Nanobody design against a surface-adhesin protein E-like domain

The target is a surface-adhesin protein E-like domain-containing protein from Nitrosomonadaceae.

Target sequence: MYRIILMALLTGISSHSMAELVEIGSDKSITIYADPATIQRIGSKVIMSEMGDFKSTNATGGKSFLSMRKQQEYECKDKQMRTLRINLYSGNMGRGELVHTDHQSRNWEPVSPGSYGDFLWRTACKKP

Starting nanobody, numbered sequentially along the chain: EVQLVESGGGLVQAGGSLRLSCVASGITFLSSEMAWYRQPPGNERDWVATILGSNTYYADSVKGRFTVSRDNAKNTLYLQMNSLEPEDTATYYCWDKLRSIWGQGTLVTVSS

Folding the sequences together gives this model.
Amino acid sequence: MYRIILMALLTGISSHSMAELVEIGSDKSITIYADPATIQRIGSKVIMSEMGDFKSTNATGGKSFLSMRKQQEYECKDKQMRTLRINLYSGNMGRGELVHTDHQSRNWEPVSPGSYGDFLWRTACKKP
Amino acid sequence: EVQLVESGGGLVQAGGSLRLSCVASGITFLSSEMAWYRQPPGNERDWVATILGSNTYYADSVKGRFTVSRDNAKNTLYLQMNSLEPEDTATYYCWDKLRSIWGQGTLVTVSS
Repeated sequence: MYRIILMALLTGISSHSMAELVEIGSDKSITIYADPATIQRIGSKVIMSEMGDFKSTNATGGKSFLSMRKQQEYECKDKQMRTLRINLYSGNMGRGELVHTDHQSRNWEPVSPGSYGDFLWRTACKKP
Repeated sequence: EVQLVESGGGLVQAGGSLRLSCVASGITFLSSEMAWYRQPPGNERDWVATILGSNTYYADSVKGRFTVSRDNAKNTLYLQMNSLEPEDTATYYCWDKLRSIWGQGTLVTVSS
């Protein structure tokens, strides 16, 4: 009498990335979220993605977008930041089509006190 | 469509001054945080100045010589550039940090 043991692979990950976003702040134009699940630490530097979710349609270069995902690099020793990549999406919260990617190379800038970037830096660098 | 359009660039002698403007269209107001970047020939875009509300911040290389300001009634960002030096030669870009939108750039050339 042989029982066949069927190994069931259970993956319930479809909604996990949305549940991990941390709201940083909101105004009448945009809500900004950190994505701590994307944190990569390299010495004193941290890469973390953010989501910018617009409250109305924006357009650039003839293409409409409602959200953006930015890959940012943070310097935790000197409170600096720079954008590595920006992806624009036609839907809210990164949904819909990828309509544009900005790969423009940029040098470091200081994190402006009280900005969304300041709160994102604190999240990435684990500061209060 | 949101557009940022820079103007006021040109050729100027060392020690001279220029005022750059960045006019925003397709929005009712400028973002609270706006910046100027510059791209010297063959180089990356370097941060120049940021305005956040009434607060201003400057790269060390331009402190005391450049002033960023805004006129919200005109949806316009300014960069007053004084005591210009040849190393200030670059294409200057307006940057809306919150919307992640660049202007098209205005060329500044400083001759010795």

All structures and outcomes here are computed predictions, and none has been checked by experiment.

1. What happens when the starting binder, the first template, receives E33Y and K97R? The result is a large predicted loss. In the template, E33 in CDR1 hydrogen-bonds to target S112, while K97 in CDR3 forms a salt bridge with target E109 and a backbone hydrogen bond to target K70. The variant cannot be placed reliably on the target. Arginine keeps the charge but differs in shape, and tyrosine is bulkier than glutamate, so either could disturb these pairings.

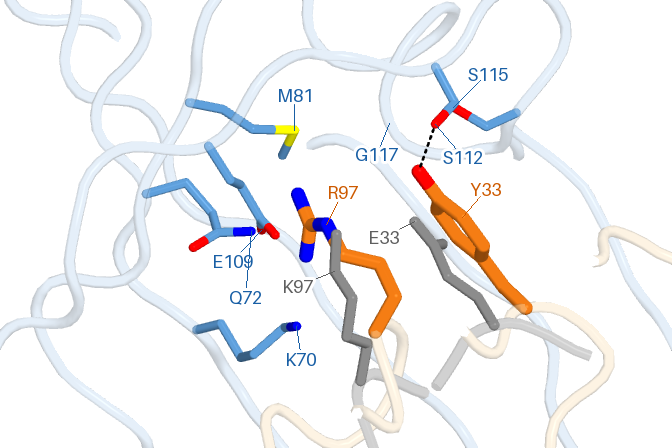
Binder changes K97R and E33Y near target K70, E109 and S112, with old side chains gray, new ones orange and target residues blue. Dashes in these pictures mark polar contacts in a single prediction; a bond that most other predictions lack is treated as absent in the text.

2. How does the binder fare with F29Y and R99E? It is expected to be a much weaker binder. F29 in CDR1 rests against target K28, and R99 in CDR3 only grazes a patch including target S29, F54 and N58. The variant has no dependable binding position. Reversing a charge is more drastic than adding a hydroxyl, but these modest contacts do not explain the loss.

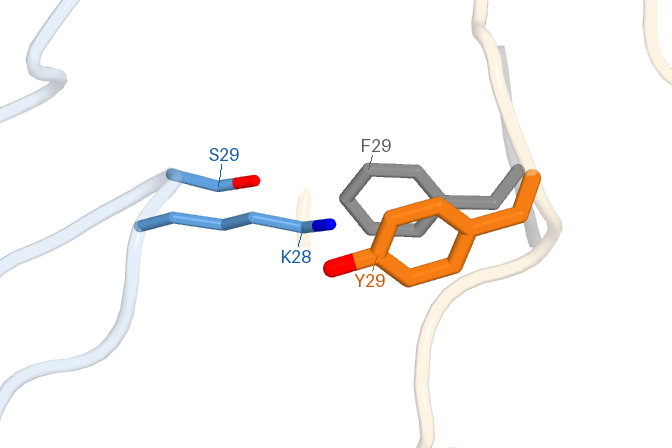
Binder F29Y, overlaid on the template's pose, beside target K28 and S29.

3. What do S32K and E33F do to CDR1? They bring a large predicted loss. Binder S32 has no lasting target contact, whereas E33 hydrogen-bonds to target S112, which a phenylalanine side chain cannot do. The new complex is too uncertain to interpret. Losing that bond may matter, as may the pair's shift toward positive charge.

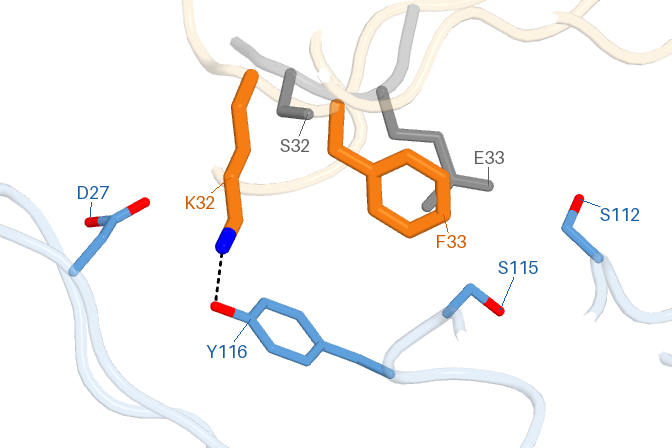
Binder E33F and S32K with target D27, S112, S115 and Y116.

4. What follows from E33N, L52S and S100F together? A far weaker binder is expected. Besides E33's bond to target S112, the template has L52 in CDR2 against target S115, and S100 in CDR3 hydrogen-bonded to target K70 and touching I86. No reliable arrangement emerges for the variant. Shortening the side chains at 33 and 52 could leave gaps, while a ring at 100 gives up a hydroxyl and may crowd the target's strands.

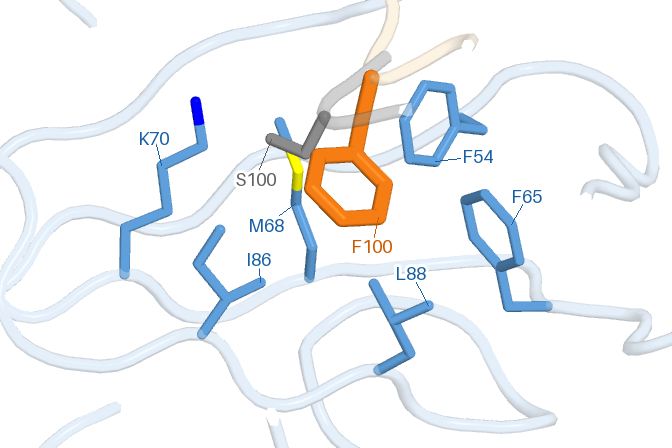
Binder S100F among target M68, K70, I86 and neighboring residues.

5. How do E33Y, Y57M and R99Y compare with the template? The predicted loss is large. The changes replace the binder's partner for target S112, the CDR2 ring lying against target P113, and the loosely engaged CDR3 arginine. The variant's placement is unresolved. Each design so far that replaces E33 fares badly, which suggests it matters, although other changes always accompany it.

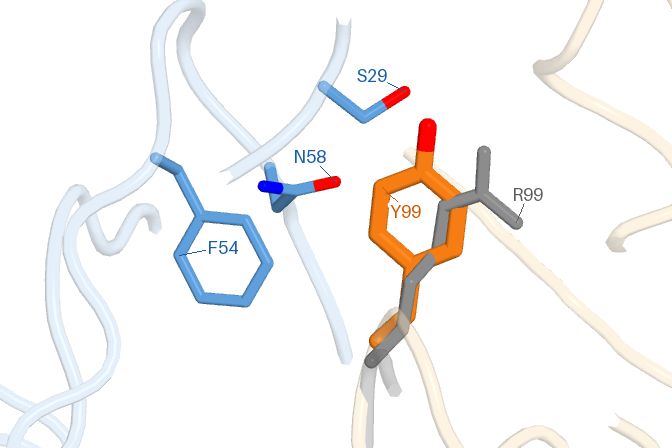
Binder R99Y, overlaid on the template's pose, near target S29, F54 and N58.

6. What does Y57W do on its own? It gives a predicted gain. Binder Y57 lies against target P113, and tryptophan keeps that contact while also reaching S112. Aromatic rings sit well against proline, and the broader ring probably covers more of this loop. Elsewhere, binder R99 settles against target F54 and binder F29 leaves target K28. Y57W is carried into the new template.

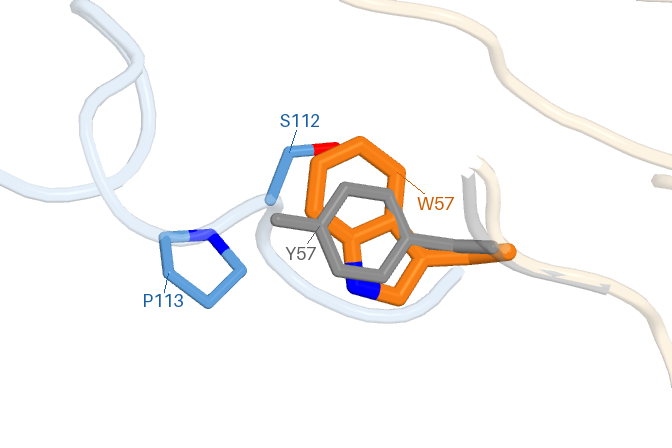
Binder Y57W beside target S112 and P113.

7. What is the effect of L98K and I101W in CDR3? The variant is expected to be a stronger binder. L98 touches target I30 and Y116. Lysine keeps both, reaches I32 and forms a salt bridge with D27, so its hydrocarbon stem seems to stand in for leucine while its tip meets an acid. Binder I101 only brushes target F65, whereas tryptophan lies against F54 and N58.

The gain comes even though binder W95 and S100 lose contact with target I86 and binder W102 loses its hydrogen bond to target D102. Either change could be responsible, and both join the template.

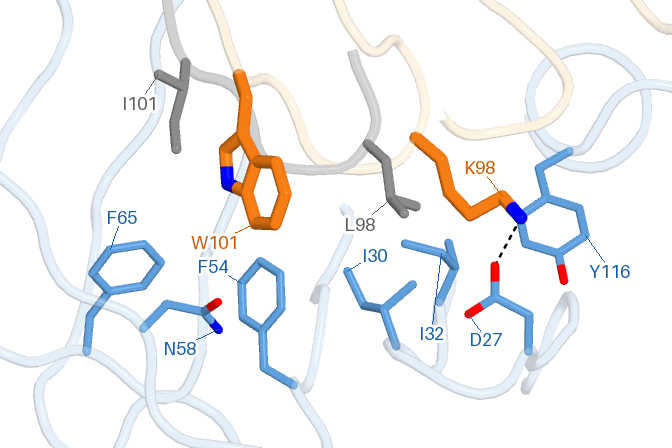
Binder L98K and I101W with target D27, I30, I32, F54, N58 and Y116.

8. Where do T50S and L52W in CDR2 leave the binder? They lead to a predicted loss. T50 skims target S112, and serine makes no lasting contact. W52 keeps leucine's contact with target S115 and adds G114. Farther away, binder R99 gains a salt bridge with target D27, but binder V2 loses target N58 and its backbone bond to A59, and binder F29 leaves target K28. The binder may be shifting at a net cost, and the template stays as it is.

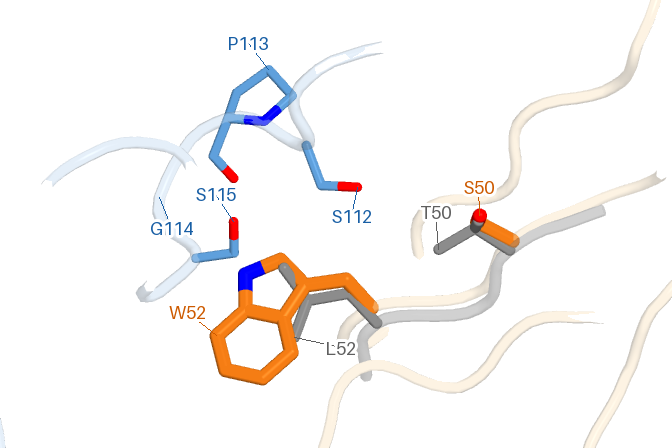
Binder L52W and T50S along the target loop from S112 to S115.

9. What comes of L52Y, W57Y and S100G? A stronger binder is expected. Where L52 meets only target S115, tyrosine lies along S112, G114 and S115 and hydrogen-bonds to the backbone of G114. A ring with a hydroxyl seems well suited to this loop of small residues.

The other changes give up contact: restored Y57 only skims the loop, and G100 loses serine's hydrogen bond to target K70. Meanwhile, binder W95 regains target I86, and binder K97 settles against target M81 and E109, perhaps because glycine lets CDR3 adjust. The credit cannot be divided, and all three changes enter the template.

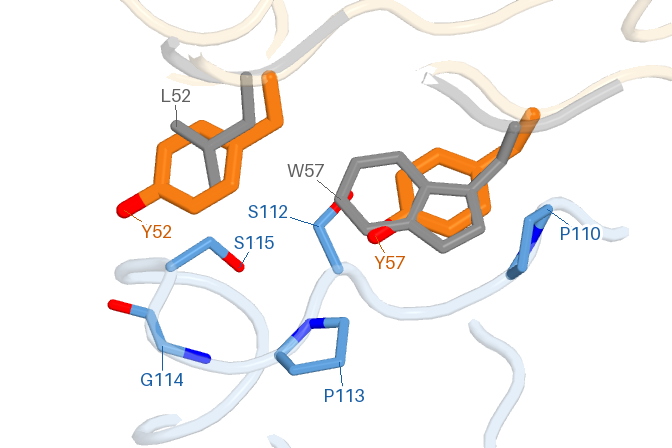
Binder L52Y and W57Y near target P110, S112, P113, G114 and S115.

10. How does the template respond to E33R and Y52M? It suffers a large predicted loss. E33 hydrogen-bonds to target S112 but also sits near the like-charged E109, so a positive residue might seem attractive. Yet the variant finds no dependable position. Arginine may fit poorly here, and methionine lacks the ring and hydroxyl that binder Y52 brings to the loop around target G114.

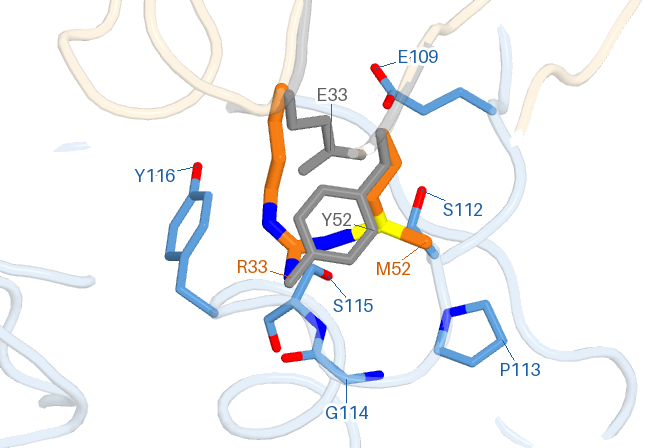
Binder Y52M and E33R, overlaid on the template's pose, near target E109, S112 and G114.

11. What results from Y52L, K97Y and W101I? The design is expected to be a much weaker binder. Two changes restore starting residues, removing the rings that meet target G114 and F54. The third replaces K97, which now lies against target M81 and Y116, bonds through the backbone with K70 and Y116, and pairs with E109. With no trustworthy complex to inspect, the loss cannot be traced to one site.

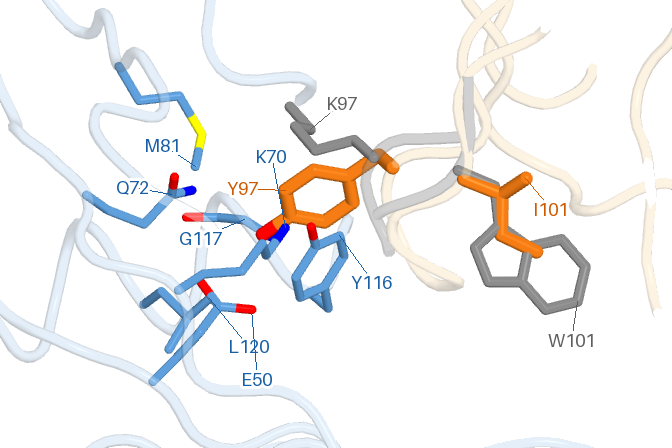
Binder K97Y and W101I, overlaid on the template's pose, with target residues including K70, M81 and Y116.

12. What about Y57F and K98R? Together they give a large predicted loss. Binder F57 sits more closely against target S112 and P113 than tyrosine does. R98, however, keeps only the contact with target Y116, losing I30, I32, the salt bridge to D27 and the backbone bond to Y116. Binder Y52 also loses target S112, and binder K97 loses target M81. The contacts point toward position 98, where positive charge alone seems insufficient, though neither change is isolated.

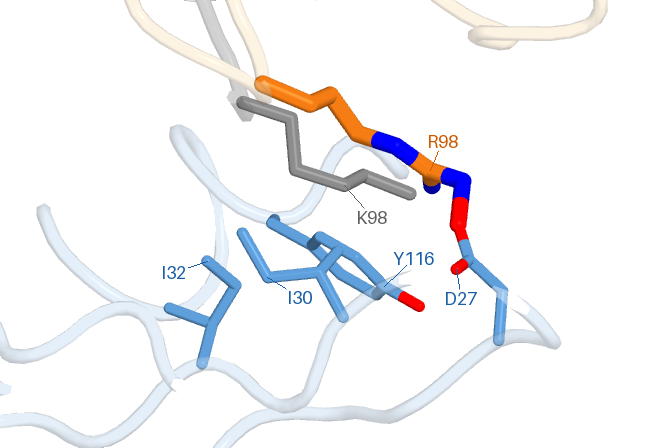
Binder K98R with target D27, I30, I32 and Y116.

13. What does K97Y do by itself? The predicted loss is large, and the variant cannot be positioned with confidence. Tyrosine cannot form lysine's salt bridge with target E109, and its ring may not fit beside target M81 and Y116. This change alone could account for trial 11, so that trial says little about positions 52 and 101.

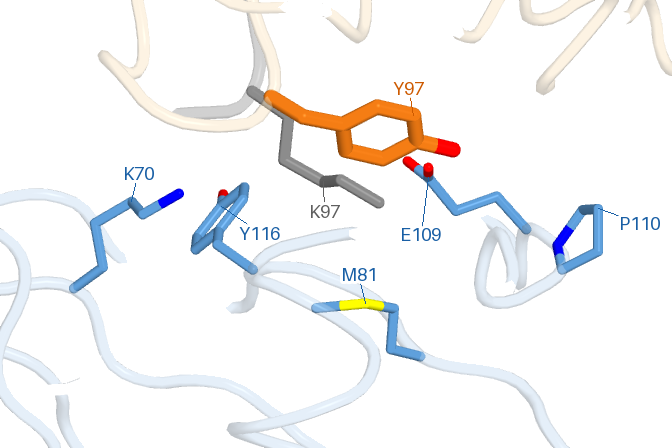
Binder K97Y, overlaid on the template's pose, among target K70, M81, E109 and Y116.

14. How does T50S fare alone? It is expected to make a weaker binder. Threonine lightly touches target S112, and serine instead grazes E109. Binder E33 no longer sits close to that acid, but binder K97 loses both its backbone bond and its close contact with target Y116. Threonine's methyl group may help position neighboring residues. This change may also contribute to the loss in trial 8.

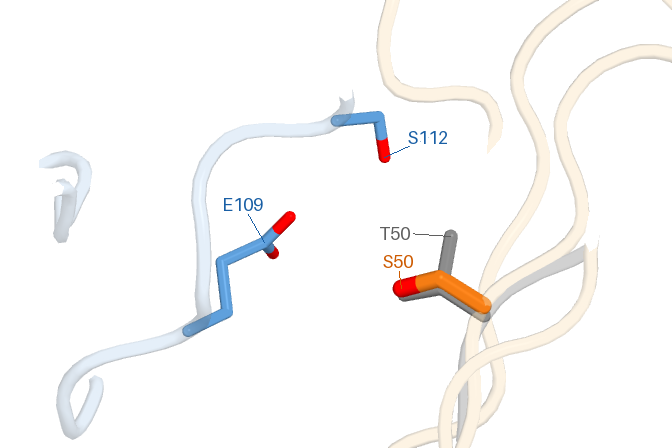
Binder T50S near target E109 and S112.

15. What happens with Y52L, K98Y and G100I? A large predicted loss follows. Binder L52 retains only target S115. Y98 lies against target Y116 and G117 and hydrogen-bonds to the backbone of G117, but gives up D27, I30 and I32. I100 adds closer contact with target M68 and I86, while binder E1 loses its hold on the stretch from target T60 to G62. The added bulk in CDR3 apparently cannot make up for what is lost.

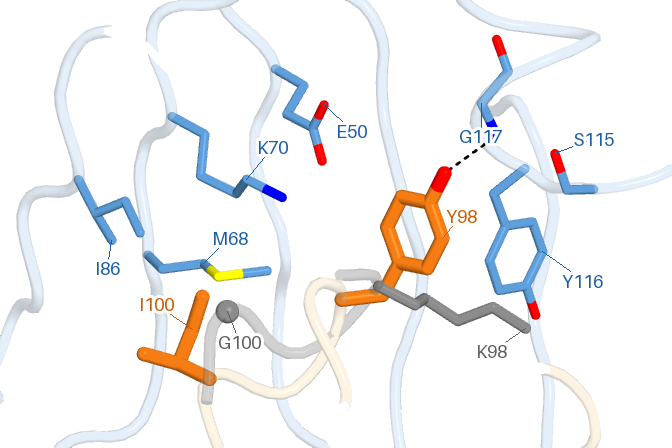
Binder K98Y and G100I with target M68, I86, Y116 and G117.

16. What do Y52W and R99G produce? The expectation is a far weaker binder. W52 still touches target G114 and S115 but loses S112 and the hydrogen bond to G114. Glycine removes the long side chain that R99 lays against target I30 and F54, and may loosen CDR3. Binder K97 also loses its backbone bond to target Y116. Either change could drive the loss.

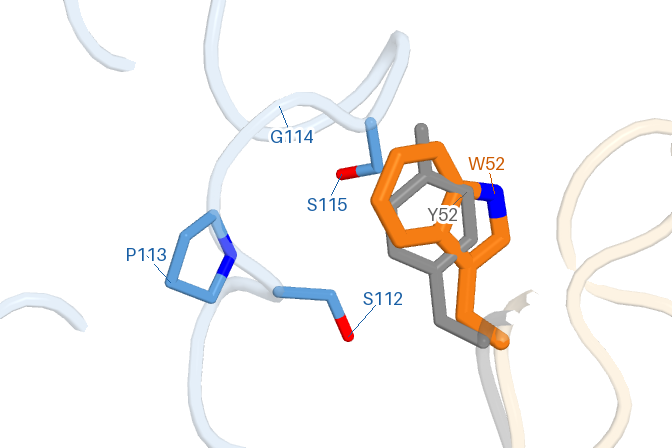
Binder Y52W beside target S112, P113, G114 and S115.

The best design overall is the template from trial 9. It carries L52Y, L98K, S100G and I101W, with position 57 back to tyrosine. Its modelled interface is confident, and it is expected to be a much stronger binder than the starting nanobody.

Final sequence: EVQLVESGGGLVQAGGSLRLSCVASGITFLSSEMAWYRQPPGNERDWVATIYGSNTYYADSVKGRFTVSRDNAKNTLYLQMNSLEPEDTATYYCWDKKRGWWGQGTLVTVSS

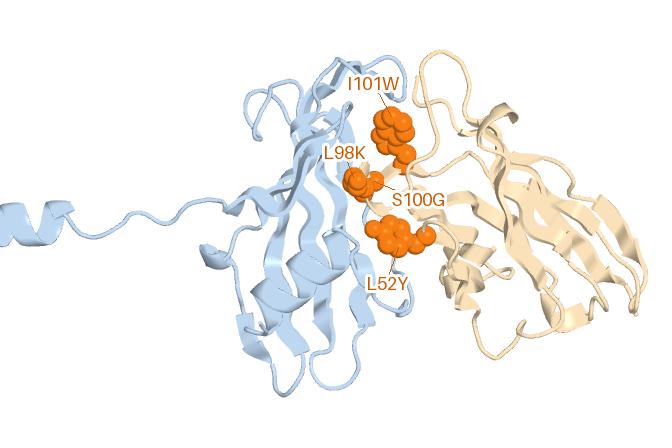
The final complex, with the target pale blue, the binder pale orange and side chains that differ from the start as orange spheres.

Against this target, the predictions favor lysines at binder positions 97 and 98, each pairing with an acid while lying along nonpolar surface. K97 meets target E109, M81 and Y116, and K98 meets target D27, I30, I32 and Y116. The favored CDR3 also has a long R99 against target I30 and F54, a small G100, and a broad W101 against target F54 and N58. Along the target loop from S112 to S115, the predictions favor a hydrogen-bonding tyrosine at binder 52, with E33 and T50 retained. Of these preferences, only K97 and T50 are supported by single changes.

The binder's framework carries part of the interface too, though it is never varied: E1 and V2 meet the target from A59 to G62, while Y37, E44 through W47 and W102 line the stretch from target D102 to P110.

The predictions argue against tyrosine at binder 97 and serine at 50. On the weaker evidence of combined changes, they also discourage replacing E33 or R99, swapping either lysine for arginine, and putting tryptophan at 52 or a bulky side chain at 100.